The binder covered a β-sheet face of UPF0237 protein T472_0207140, from Clostridia, where nonpolar side chains and threonines lay among polar and charged neighbors. An 89-residue minibinder, it met this surface with its second and third helices. All structures and effects on binding described here were computed rather than measured.

Target sequence: MKAFITVIGKDRVGIIHGITSVLKDCNVNVLDIIQTRVESYFTMIMFVDLEGMSTDYKVLKSSLDDAGDKLGVTVKIQHEDVFNSMHKL

Starting binder, the first incumbent: SVLRRLLKRFLRIIRKAKKTLSPKEQMVKIMISLAELLPEVYEELVKAEGEEKKRIAKAFRRGMRIQRNLNNMSVDEIEKAIEELVKQQ

Modelled complex:
């Protein structure tokens, strides 16, 4: 069970720490990370493993959104299992 | 194809940036736009099956590689790589 996370916004101290702290608290492992900065803008793209996740997906998503709001960056998360769960409704 | 349409949209963004922005601004626009594109390509990859999935996976890996190496590529090199991807769709 894997997910794709993107972080986009103005570069500032603490973006990587703030986002990865949420992942750690939810017991989410990072499988791959690409961080790119051009001028004053920051992007980070992460592929993550949700297999050992200690919360449900909605808590993870809201925690990432809250961290993004505090850091002034946009955070999006997408994964196959959320899509499949919606089809079973 | 949805992937072909996404790649053409990104190609138009690159071309417009070359005509209207300074070199530094061009690279910022490309970095952000590619970071926004990659989640959409990933969503198509998750939905796809068979040979389509293999084709989308190839495009996705190429896009991730471009994002990883962005600061070592020219705008012209990025444009040509995306043109090649469009032709493969």

## Mutant 1: positions 24 and 27

Together, p.Lys24Arg and p.Met27Trp were predicted to be highly damaging. In helix 2, Lys24 had rested against target Glu39 and Met27 against target Val38. The mutant could not be placed reliably, so crowding by the larger tryptophan was only a possibility.

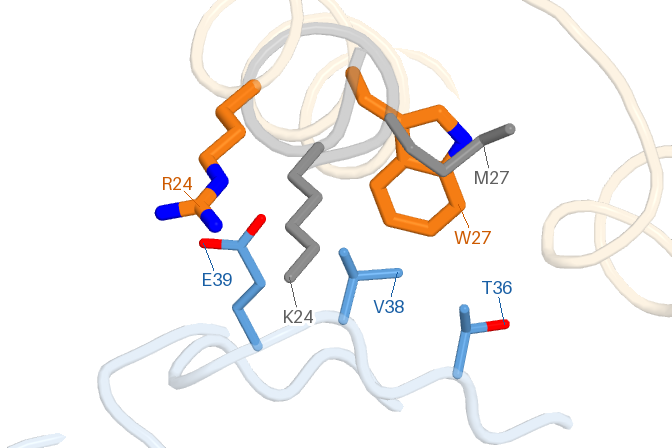
Changes p.Lys24Arg and p.Met27Trp, with old side chains gray, new ones orange, and target Thr36, Val38 and Glu39 blue. Only one of the repeated predictions is pictured each time, with dashes for its possible hydrogen bonds; the text follows the consensus of the predictions, so the two can differ.

## Mutant 2: positions 24 and 70

With p.Lys24Gly and p.Leu70Glu, predicted affinity decreased sharply. Glycine only grazed target Glu39, and the glutamate in helix 3 lost leucine's contact with target Thr36. The binder shifted, and its Met31 left target Thr36, Arg37 and Tyr41. Either a helix-loosening glycine or a charge replacing nonpolar contact could have been responsible.

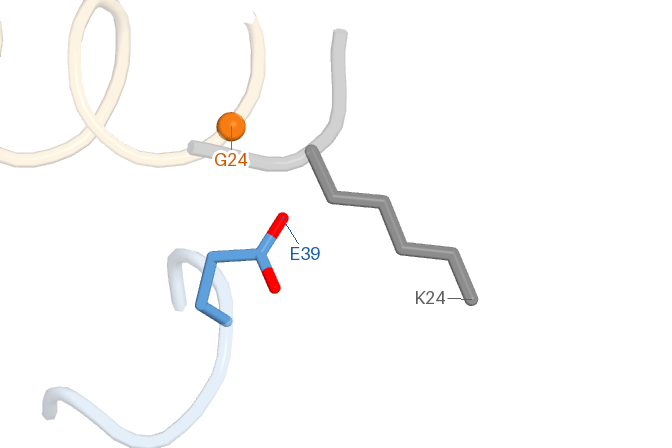
Change p.Lys24Gly beside target Glu39.

## Mutant 3: positions 35 and 64

The pair p.Ala35Glu and p.Met64Phe was computed to be very unfavorable. Binder Ala35 had fitted against target Ile8 and Thr43, and binder Met64 against target Phe4, Ile34 and Ile45. No dependable binding mode emerged, perhaps because this patch could not accommodate a buried charge or a rigid ring.

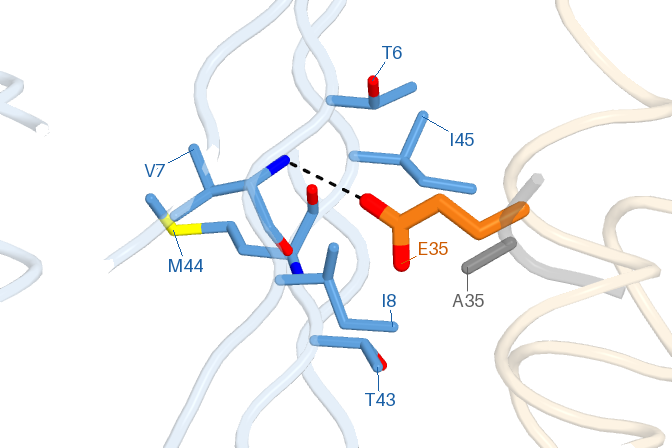
Change p.Ala35Glu near target Thr6, Ile8, Thr43 and Ile45.

## Mutant 4: positions 67 and 68

Predicted affinity was far lower with p.Gln67Lys and p.Arg68Lys. Binder Lys67 kept hydrogen bonds to target Thr36 and Thr43 but lost Ile34, while binder Lys68 lacked arginine's salt bridge to target Asp32. That loss, or the cost of a charge beside target Ile45, may have outweighed the contacts gained elsewhere.

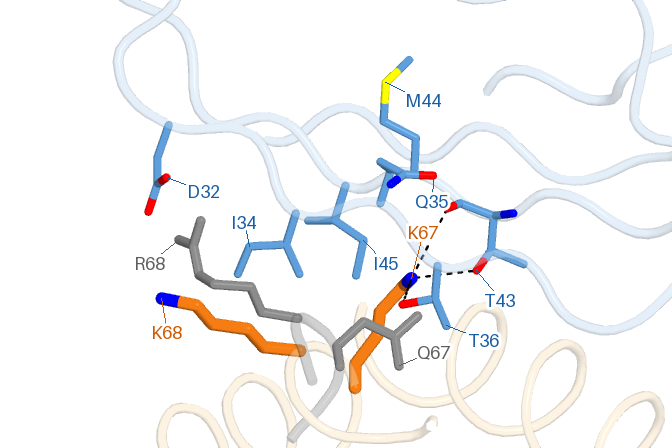
Changes p.Gln67Lys and p.Arg68Lys with target Asp32, Ile34, Thr36, Thr43 and Ile45.

## Mutant 5: positions 36 and 43

Combining p.Glu36Phe with p.Glu43Asp was predicted to be severely damaging. The two glutamates of helix 2 had only brushed the target, whereas Phe36 lay against target Ile8 and Asp43 hydrogen-bonded to target Gln78. These apparent gains did not explain the result.

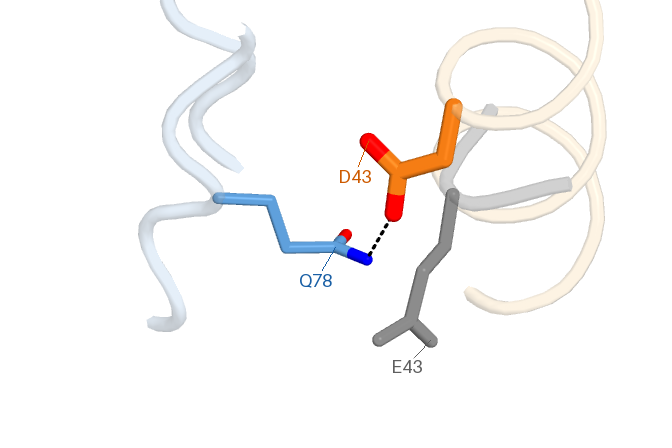
Change p.Glu43Asp beside target Gln78.

## Mutant 6: positions 28 and 31

After p.Val28Gln and p.Met31Val, predicted affinity decreased steeply. Binder Val28 had covered target Val38, Glu39 and Tyr41, while binder Met31 had reached across target Thr36, Arg37, Val38, Tyr41 and Thr43. The mutant's placement was uncertain, but a polar glutamine and a short, branched valine plausibly filled this patch poorly.

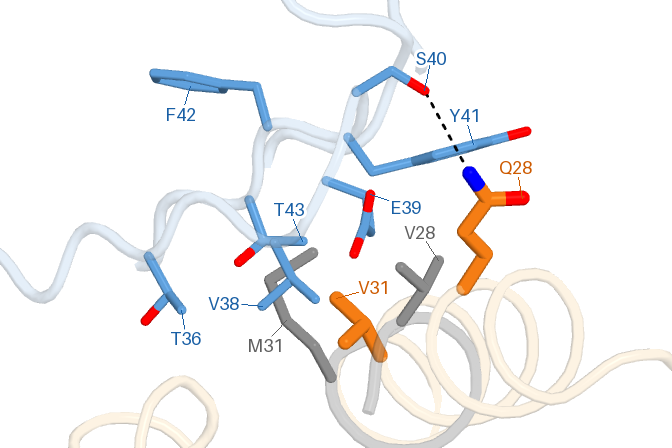
Changes p.Val28Gln and p.Met31Val near target Thr36, Val38, Glu39, Tyr41 and Thr43.

## Mutant 7: positions 39 and 42

The changes p.Pro39Leu and p.Tyr42His were computed to be unfavorable. Binder Leu39 kept target Thr6 and reached Lys76, and both new residues hydrogen-bonded to target Gln78. However, both positions lost target Phe4, and histidine also gave up target Phe47. New polar contacts apparently did not repay the loss of this aromatic surface.

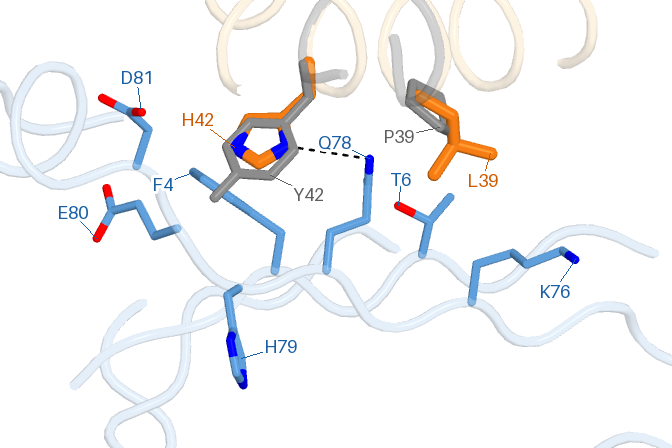
Changes p.Pro39Leu and p.Tyr42His near target Phe4, Thr6, Lys76 and Gln78, with the old binder overlaid on the new pose.

## Mutant 8: positions 42, 68 and 71

For p.Tyr42Phe, p.Arg68His and p.Asn71Gly, predicted affinity was much lower. Binder Phe42 retained target Phe4 but not Phe47, histidine lost the salt bridge to target Asp32, and glycine lost the hydrogen bond to the backbone of target Arg37. Each change removed an interaction, so none could be singled out.

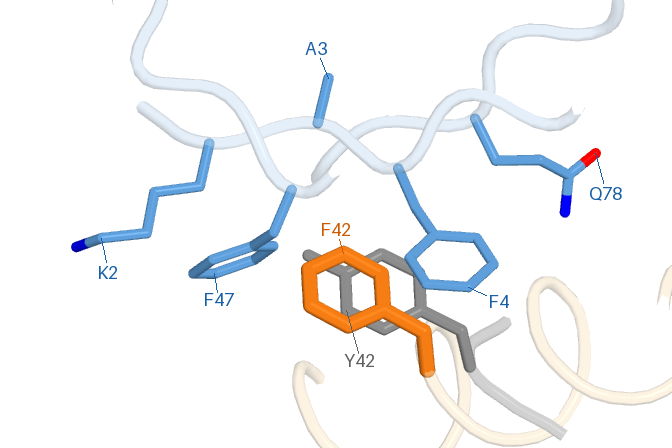
Change p.Tyr42Phe with target Phe4, Phe47 and Gln78.

## Mutant 9: positions 39 and 67

The pair p.Pro39Ala and p.Gln67Asn was predicted to be advantageous, and both entered the incumbent. Binder Ala39 traded proline's contacts with target Phe4 and Thr6 for a backbone hydrogen bond to target Gln78. The shorter Asn67 lost glutamine's hydrogen bonds, while binder Phe60 gained target Phe47. Removing a proline from within helix 2 may have relieved strain, although neither change was tested alone.

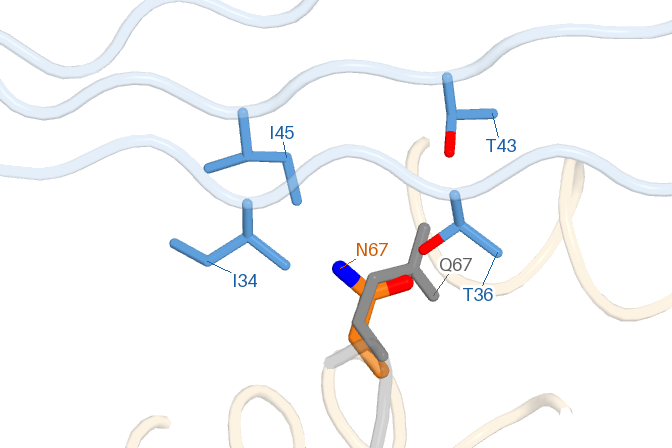
Change p.Gln67Asn near target Ile34, Thr36, Thr43 and Ile45.

## Mutant 10: positions 53, 60 and 67

With p.Lys53Arg, p.Phe60Leu and p.Asn67Tyr, predicted affinity increased, and all three helix 3 changes were carried forward. Arg53 formed a salt bridge to target Glu80 where lysine had lacked a steady partner. Leu60 exchanged target Phe4 and Phe47 for Met86. Unlike the loosely engaged asparagine, Tyr67 spread over target Ile34, Thr36, Thr43 and Ile45 and hydrogen-bonded to Thr43. A ring tipped with a hydroxyl seemed well suited to this mixed surface, though its share of the gain was not isolated.

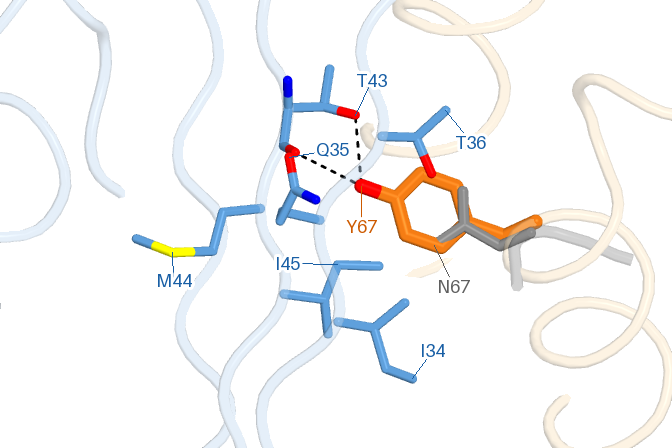
Change p.Asn67Tyr with target Ile34, Thr36, Thr43 and Ile45.

## Mutant 11: positions 31 and 43

Against the updated incumbent, p.Met31Ser with p.Glu43Gln was computed to be strongly unfavorable. Serine reduced methionine's broad footprint to faint contact with target Val38 and Thr43, and binder Ala35 and Tyr67 also lost contacts. Glutamine leaned on target Gln78, giving up glutamate's salt bridge to target Lys76.

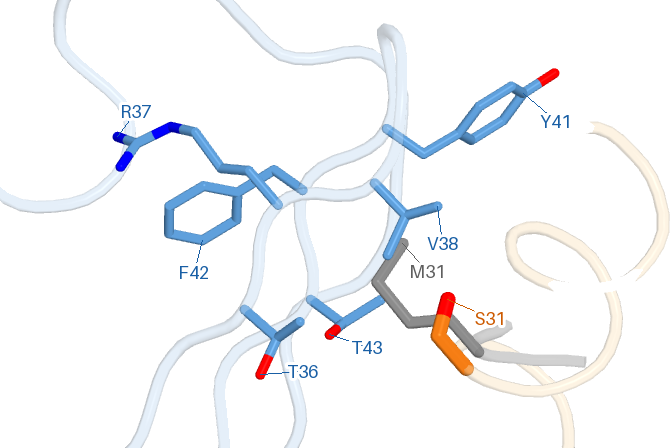
Change p.Met31Ser near target Thr36, Arg37, Val38, Tyr41 and Thr43.

## Mutant 12: positions 46 and 71

Predicted affinity was lower after p.Val46Asn and p.Asn71Glu. Binder Asn46 replaced valine's contact with target Glu80 by a hydrogen bond to the backbone of target His79. Binder Glu71 lost the backbone of target Arg37, possibly because a carboxylate cannot donate a hydrogen bond as an amide can.

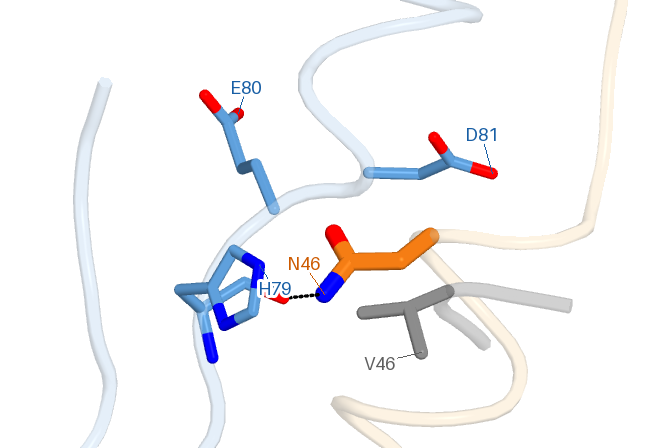
Change p.Val46Asn beside target His79, Glu80 and Asp81.

## Mutant 13: positions 37 and 43

The changes p.Leu37Asn and p.Glu43Gln were predicted to be tolerated, with no clear gain, and the incumbent stayed. Binder position 37 made no lasting target contact in either form, and Gln43 again exchanged target Lys76 for Gln78. That salt bridge therefore looked dispensable, pointing to p.Met31Ser as the main liability in mutant 11.

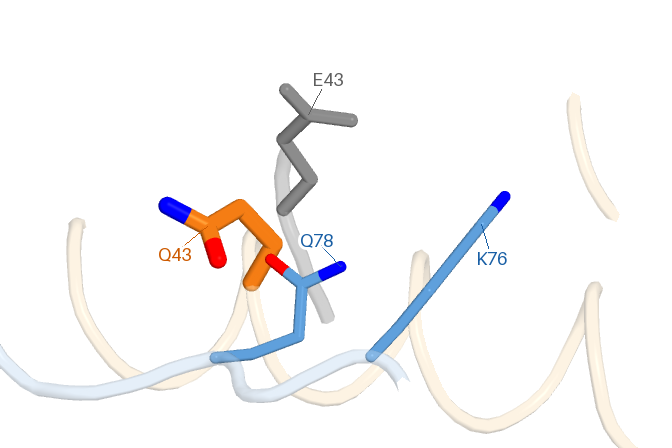
Change p.Glu43Gln with target Lys76 and Gln78.

## Mutant 14: positions 31 and 89

Pairing p.Met31Ser with p.Gln89Asn was predicted to be very damaging. Of methionine's target partners, serine kept only Val38, and binder Asn71 lost its bond to target Arg37. Because the binder's terminal residue 89 had no steady target contact before or after, this supported a need for a long, nonpolar side chain at position 31.

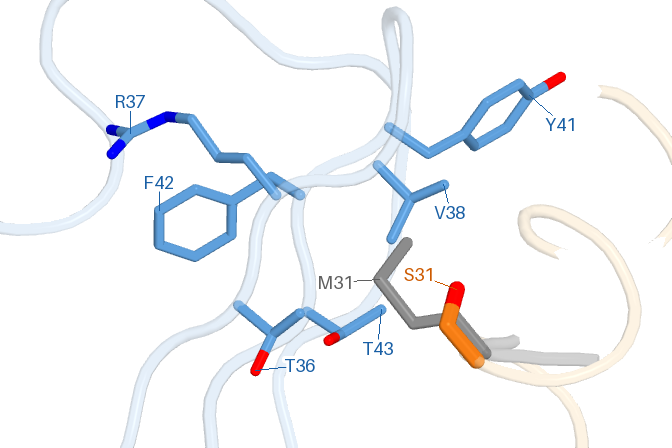
Change p.Met31Ser among target Thr36, Val38, Tyr41 and Thr43.

## Mutant 15: positions 42, 68 and 70

With p.Tyr42Leu, p.Arg68Trp and p.Leu70Asn, predicted affinity decreased greatly. In the incumbent, Tyr42 had met target Phe4, Gln78 and Met86, Arg68 had engaged target Ile34 and the Leu89 backbone, and Leu70 had covered target Thr36. The mutant yielded no trustworthy complex, leaving open whether the lost ring, charge or nonpolar contact mattered most.

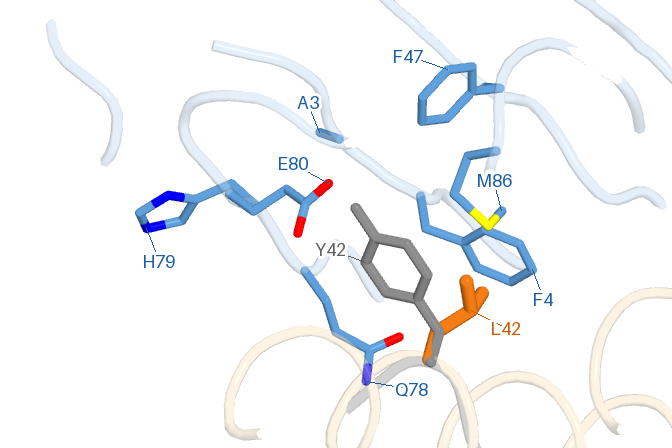
Change p.Tyr42Leu near target Phe4, Phe47, Gln78 and Met86, with the mutant overlaid on the earlier design's pose.

## Mutant 16: positions 43 and 70

Together, p.Glu43Asp and p.Leu70Phe were computed to be favorable, and both were kept. Binder Asp43 preserved the salt bridge to target Lys76 and added a hydrogen bond to target Gln78. The larger Phe70 retained target Thr36 and extended to Val38. Since p.Glu43Asp had also appeared in mutant 5, the different outcomes probably reflected its companion change or the surrounding design.

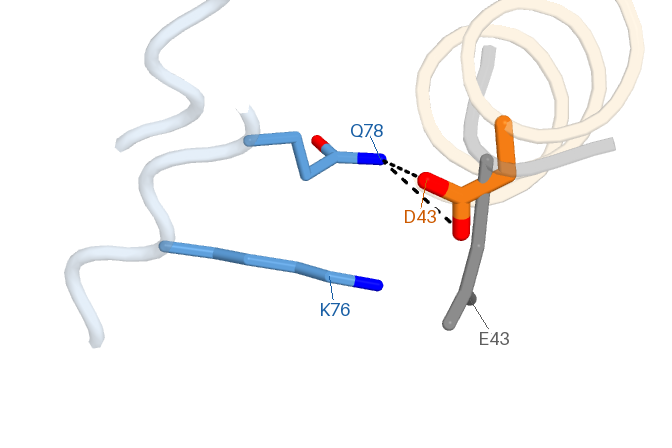
Change p.Glu43Asp with target Lys76 and Gln78.

## What the target favored

Mutant 16 was the best design overall, with a confidently modelled interface and far higher predicted affinity than the start. It carried p.Pro39Ala, p.Glu43Asp, p.Lys53Arg, p.Phe60Leu, p.Gln67Tyr and p.Leu70Phe.

Final binder: SVLRRLLKRFLRIIRKAKKTLSPKEQMVKIMISLAELLAEVYDELVKAEGEERKRIAKALRRGMRIYRNFNNMSVDEIEKAIEELVKQQ

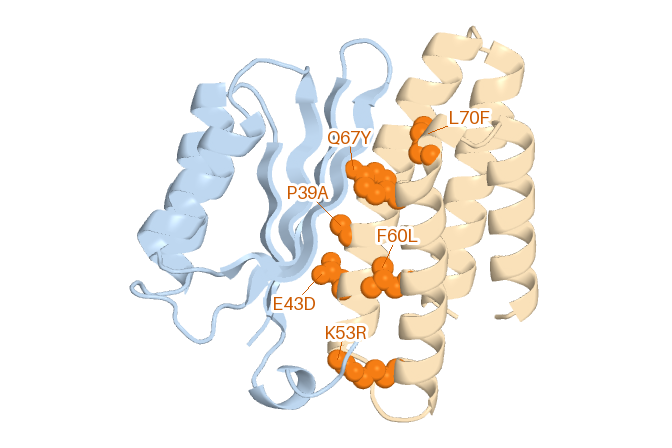
The final complex, with the target pale blue, the binder pale orange, and side chains that differ from the start as orange spheres.

The predictions favored nonpolar cover of the sheet, most clearly by binder Met31 near target Val38 and Tyr41. With less certainty, since changes came in groups, they favored a binder with nonpolar Val28, small Ala35 and Ala39, flexible Met64 and a large hydrophobe at position 70. Tyrosine suited binder position 42, against target Phe4 and Phe47, and position 67, where it could both cover the sheet and hydrogen-bond to target Thr43.

Around this core, the best model paired binder Arg53 with target Glu80, binder Arg68 with target Asp32, and binder Asn71 with the backbone of target Arg37. Binder position 43 accepted an acid or an amide. The predictions argued against shortening Met31, placing charged or polar groups at the main nonpolar contacts, and giving up aromatic contact for extra hydrogen bonds.